A nanobody against an acidic sheet on a cupin domain

An exposed beta sheet rich in charged side chains is a demanding surface to recognize, because a binder must make up for the water it displaces from them. The site here is such a surface, a largely acidic set of strands and a short loop on the (S)-ureidoglycine aminohydrolase cupin domain-containing protein from Micrococcales. All structures and binding effects described are computed estimates that only experiments could confirm.

Target sequence: MSYRLWAREDLRTGIWEVTPGEFKSTRPGYDEICQILSGSGTITEPDGSSFEIGPGTLFVTPAGWEGHWTIRETVRKMWVVKNVPADAEQ

Starting nanobody: QVQLVETGGGLVQAGGSLRLSCVASGGITSNYWMGWFRQAPGKERDFVAGIILSSGSTYYQDSVKGRFTISRDNAKNTVYLQMNSLKPEDTAVYYCKANEIPRDSSRYPLPVWGRGTLVTVSS

Numbering is sequential along each chain. At the start, binder W33, F37 and F47 gather around the target's P46–D47 loop. The binder's CDR2 loop meets target E22, K24 and H68, while CDR3 reaches T42, E52 and R72.

The first variant swaps S to H at position 54, S to G at 55, N to D at 99 and D to G at 104. Binder S54 hydrogen-bonds to target E22 and N99 rests on G48, while the other two only graze the target. It is a far poorer predicted binder, with no reliable pose. Losing the serine hydroxyl or placing an acid near target D47 may contribute.

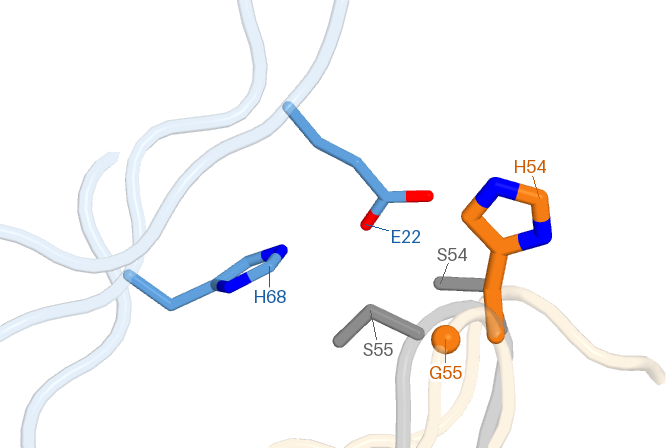
S to H at 54 and S to G at 55 are overlaid near target E22 and H68, with old side chains gray, new ones orange and target residues blue. Throughout, dashed lines are the polar contacts of just the one model drawn; the discussion ignores those that don't recur across predictions.

Next come S to A at position 54, Y to W at 59, N to K at 99 and D to E at 104. Binder Y59 lies against target K24, P46 and E66, and S54 again gives up its hydroxyl beside E22. The result is a much poorer predicted binder that cannot be placed with confidence, so no single swap can be blamed.

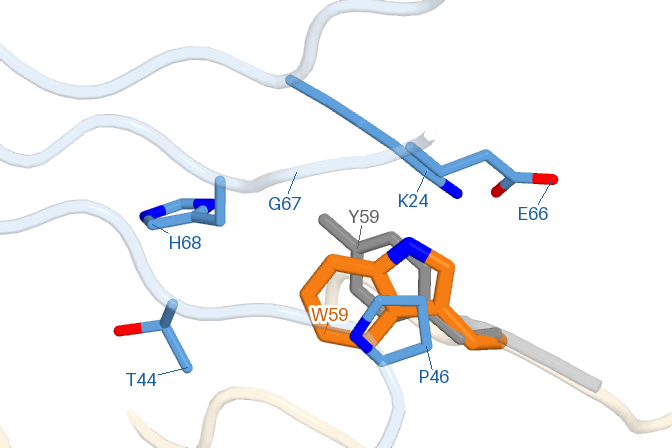
Y to W at 59 is shown with target K24, P46, E66 and H68.

Another variant changes N to L at position 99, D to S at 104, R to S at 107 and L to E at 110. Binder N99 touches target G48, D104 brushes E52 and R72, and the others make no lasting contact. This is a better predicted binder and becomes the best design so far. The contacts at these positions stay the same and do not explain the gain, though removing an acid near target E52 might help.

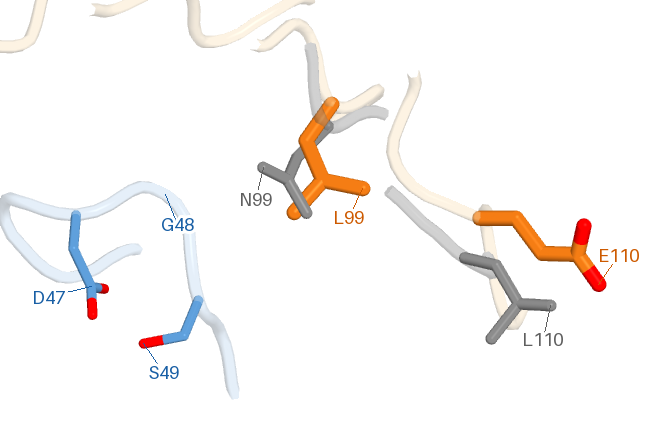
N to L at 99 and L to E at 110 appear with target D47, G48 and S49.

On that background, a variant swaps W to Y at position 33, I to N at 52 and I to L at 101. Binder W33 covers target T44, P46, D47 and G48 and hydrogen-bonds to the P46 backbone. Binder I52 meets T44 and H68, and I101 meets T42. A far poorer predicted binder results, without a dependable pose. Tyrosine may fail to reproduce the broad indole ring and its hydrogen bond.

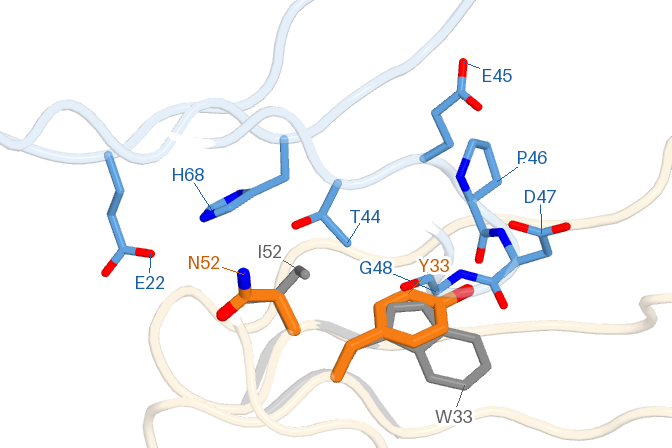
An overlay shows W to Y at 33 and I to N at 52 near target T44, P46, D47 and H68.

The swaps L to F at position 99 and P to F at 102 replace residues touching target G48 and T42, respectively. The variant is a much poorer predicted binder, and its placement is uncertain. Two aromatic rings may crowd the sheet, or CDR3 may need proline's stiffness.

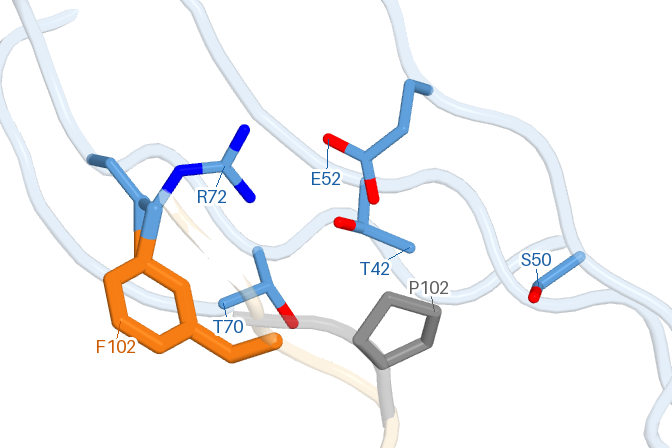
P to F at 102 is drawn beside target T42, E52 and R72.

The next variant makes S to R at position 55, K to R at 97 and Y to R at 108. Binder S55 skims target E22 and H68, K97 skims D47, and Y108 has no steady partner. It is a better predicted binder, and all three swaps carry forward. Binder R55 now lies against target E22 and hydrogen-bonds to its backbone, and R97 bonds to the D47 backbone, although L99 eases away from G48. The added contacts, or positive charge facing an acidic site, could account for the gain.

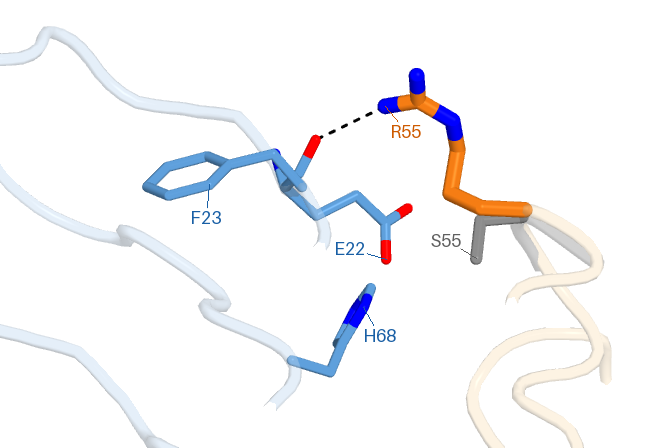
S to R at 55 is shown with target E22, F23 and H68.

Then come S to T at position 54, Y to W at 59, R to K at 103 and S to N at 104. Binder S54 bonds to target E22, Y59 by now also touches G67 and bonds to the H68 backbone, and the other two graze R72. Against the best design so far, this is a far poorer predicted binder. Binder T54 keeps its bond and K103 gains a backbone bond to R72, but W59 trades the H68 backbone bond for one to E66, and S57 loses its packing against K24. The larger ring plausibly disturbs the fit of CDR2.

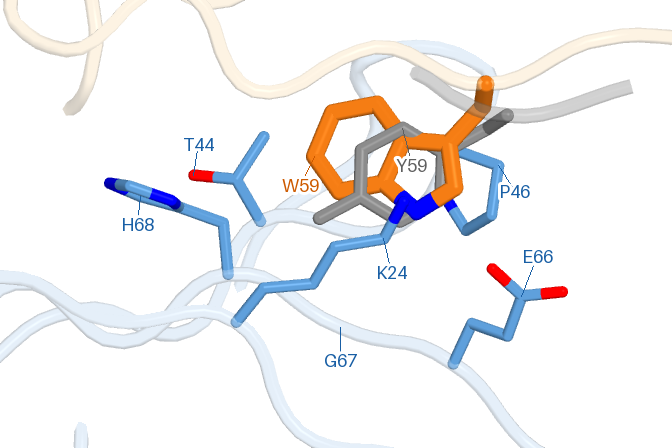
Y to W at 59 appears among target K24, E66, G67 and H68.

A related variant combines S to T at position 54 and Y to W at 59 with S to Y at 57 and S to R at 104. Binder S57 sits against target K24, as Y59 does. This too is a much poorer predicted binder, now with no trustworthy pose. Two enlarged side chains may compete for room around that lysine.

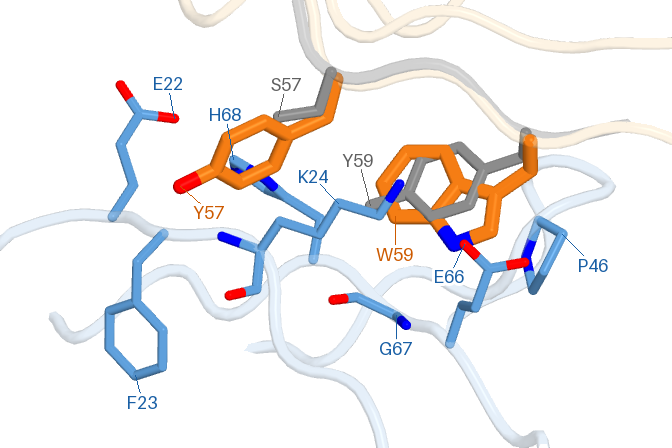
Y to W at 59 and S to Y at 57 are overlaid near target K24, P46 and E66.

Another set is G to L at position 50, R to Y at 55, Y to L at 59 and R to Y at 97. Binder G50 just reaches target P46, and the others bond to the backbones of E22, H68 and D47. The variant proves a far poorer predicted binder and has no settled pose. Replacing three hydrogen-bonding side chains at once is a likely cost.

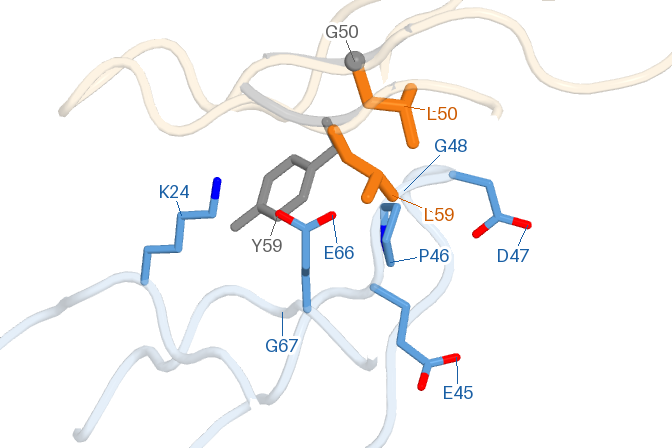
An overlay shows Y to L at 59 and G to L at 50 with target K24, P46 and D47.

The following variant swaps S to E at position 57, Y to E at 59, I to G at 101 and R to N at 103. The first two positions flank target K24, I101 rests on T42, and R103 brushes R72. It is a much poorer predicted binder whose position is unresolved. The glutamates could pair with target K24, but nearby E66 may repel them, and two large packing side chains are gone.

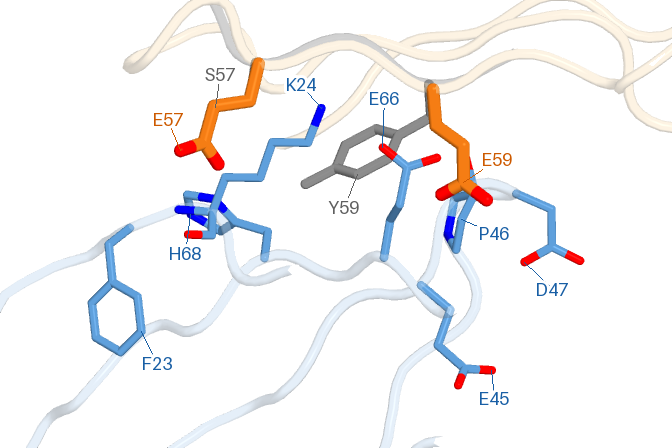
Y to E at 59 and S to E at 57 are overlaid beside target K24, P46 and E66.

With S to N at position 54 and S to W at 105, a variant alters the serines that meet target E22 and E52. The outcome is a far poorer predicted binder in a different pose. Binder N54 has no steady partner, while W105 lies against target I33, Q35, L58 and V80 and bonds to Q35. This more hydrophobic patch apparently cannot substitute for the original interface.

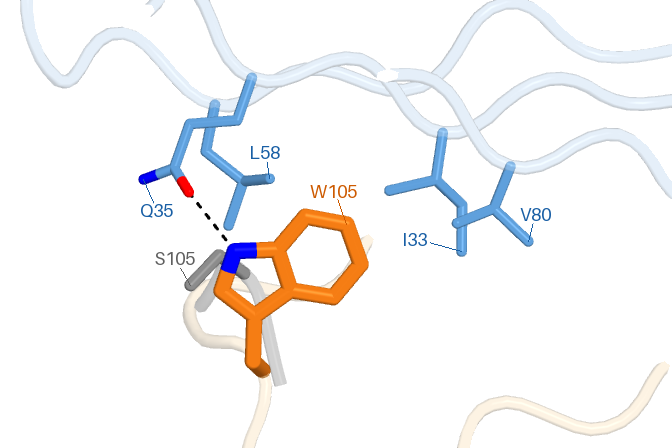
An overlay shows S to W at 105 with target I33, Q35, L58 and V80.

Next are S to R at position 54, P to L at 102 and S to T at 104. Binder S54 bonds to target E22, P102 rests on T42, and S104 grazes E52 and R72. Again the variant is a much poorer predicted binder. The pose shifts, none of the new residues holds a contact, and binder I101 leaves T42, suggesting that the replaced serine at 54 or the proline helps align the binder.

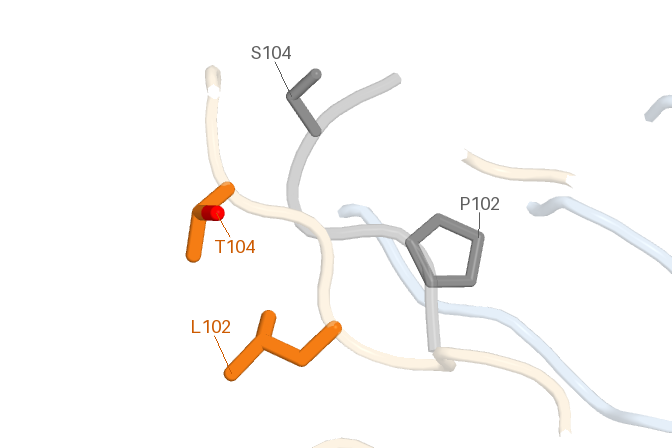
P to L at 102 and S to T at 104 are overlaid, with no target residue near enough to draw.

A further variant makes W to S at position 33, I to Y at 52, S to P at 54 and R to Y at 55. The old residues hold the target's P46–D47 loop, H68 and E22. A far poorer predicted binder emerges, with no credible pose. Serine probably leaves the loop uncovered, though the CDR2 swaps may matter as much.

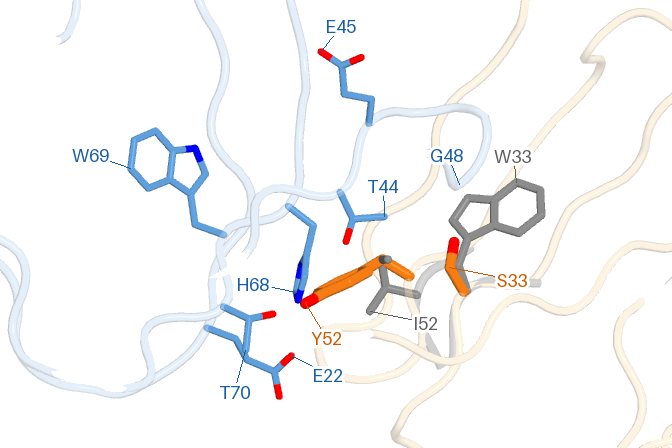
W to S at 33 and I to Y at 52 are overlaid near target T44, G48 and H68.

The swaps R to S at position 55, L to T at 99 and P to K at 102 affect contacts with target E22, G48 (a faint one) and T42. This variant is a poorer predicted binder. Binder K102 forms a salt bridge with target E52 and F37 gains contact with D47, but S55 misses E22 and I101 slips off T42. The exposed ion pair seems not to repay those losses.

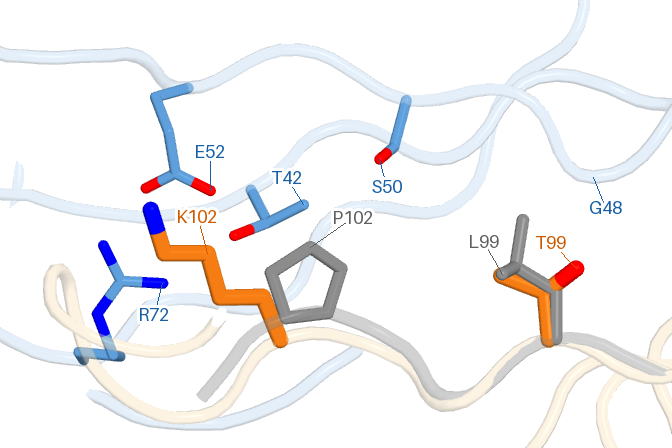
P to K at 102 and L to T at 99 appear with target T42, G48 and E52.

Another variant swaps R to T at position 55 and R to K at 97, replacing the arginines bonded to the target's E22 and D47 backbones. It is a better predicted binder and becomes the best design so far. Both bonds disappear, yet binder T55 still lies against E22, F37 and L99 settle onto D47 and G48, and the P102 backbone bonds to R72. Smaller side chains may let the whole interface seat more closely.

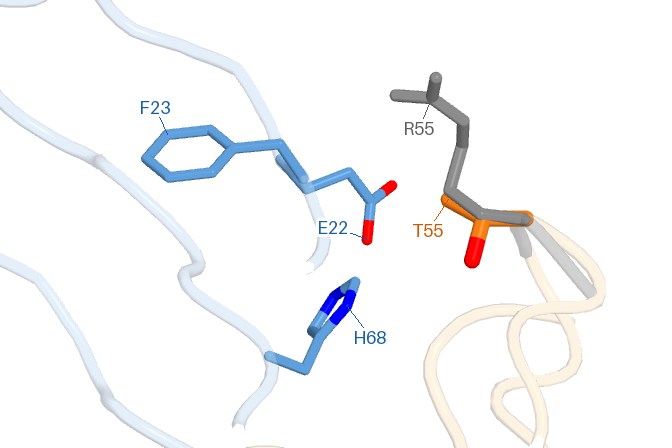
R to T at 55 is shown beside target E22, F23 and H68.

From there, a variant changes T to V at position 58, K to F at 97, R to G at 103 and S to A at 104. The binder's T58 backbone bonds to target K24, and the others lightly touch D47, R72 or E52. It is a far poorer predicted binder and lacks a reliable pose. Valine could keep a backbone bond, so the contacts offer no clear explanation.

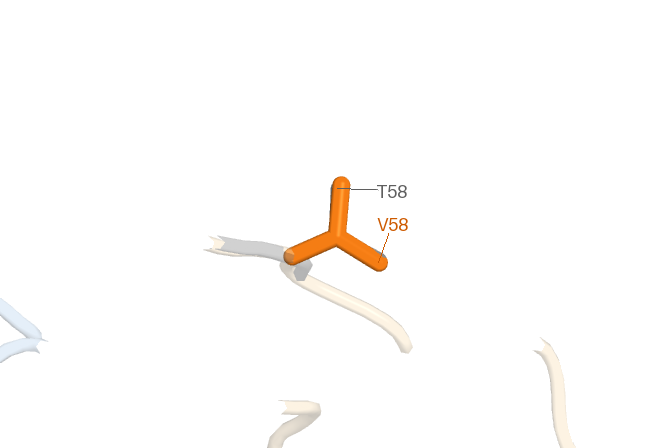
T to V at 58 is overlaid, with no target residue near enough to draw.

The best design overall comes from the variant with R to T at position 55 and R to K at 97: QVQLVETGGGLVQAGGSLRLSCVASGGITSNYWMGWFRQAPGKERDFVAGIILSTGSTYYQDSVKGRFTISRDNAKNTVYLQMNSLKPEDTAVYYCKALEIPRSSSSRPEPVWGRGTLVTVSS

It is a far better predicted binder than the start, with a confidently modelled interface, and differs by carrying T55, L99, S104, S107, R108 and E110.

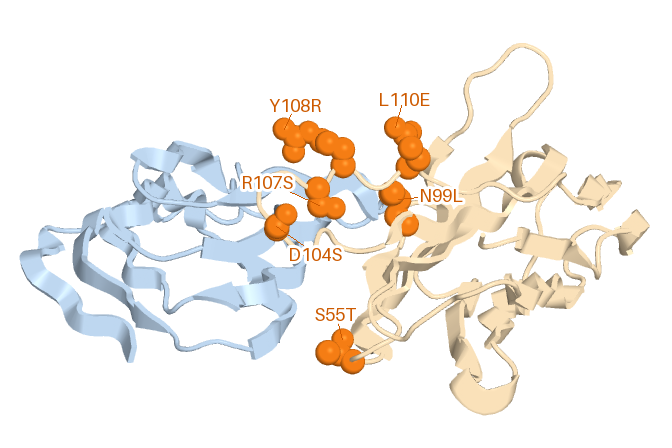
The whole complex shows the target in pale blue and the binder in pale orange, with side chains that differ from the start as orange spheres.

Because the swaps come in groups, preferences at single positions remain inferences. The predictions favor an aromatic cradle of binder W33, F37 and F47 around the target's P46–D47 loop. In CDR2 they favor I52 against target H68, the S54 hydroxyl and a compact T55 at E22, a small S57 and the T58 backbone at K24, and Y59 bonded to the H68 backbone. In CDR3 they favor moderate nonpolar side chains, with L99 on target G48 and I101 and P102 on T42. They disfavor designs that replace binder W33, S54, Y59 or P102, put aromatic bulk at positions 55, 57, 97, 99 or 105, or give up close packing for an exposed salt bridge.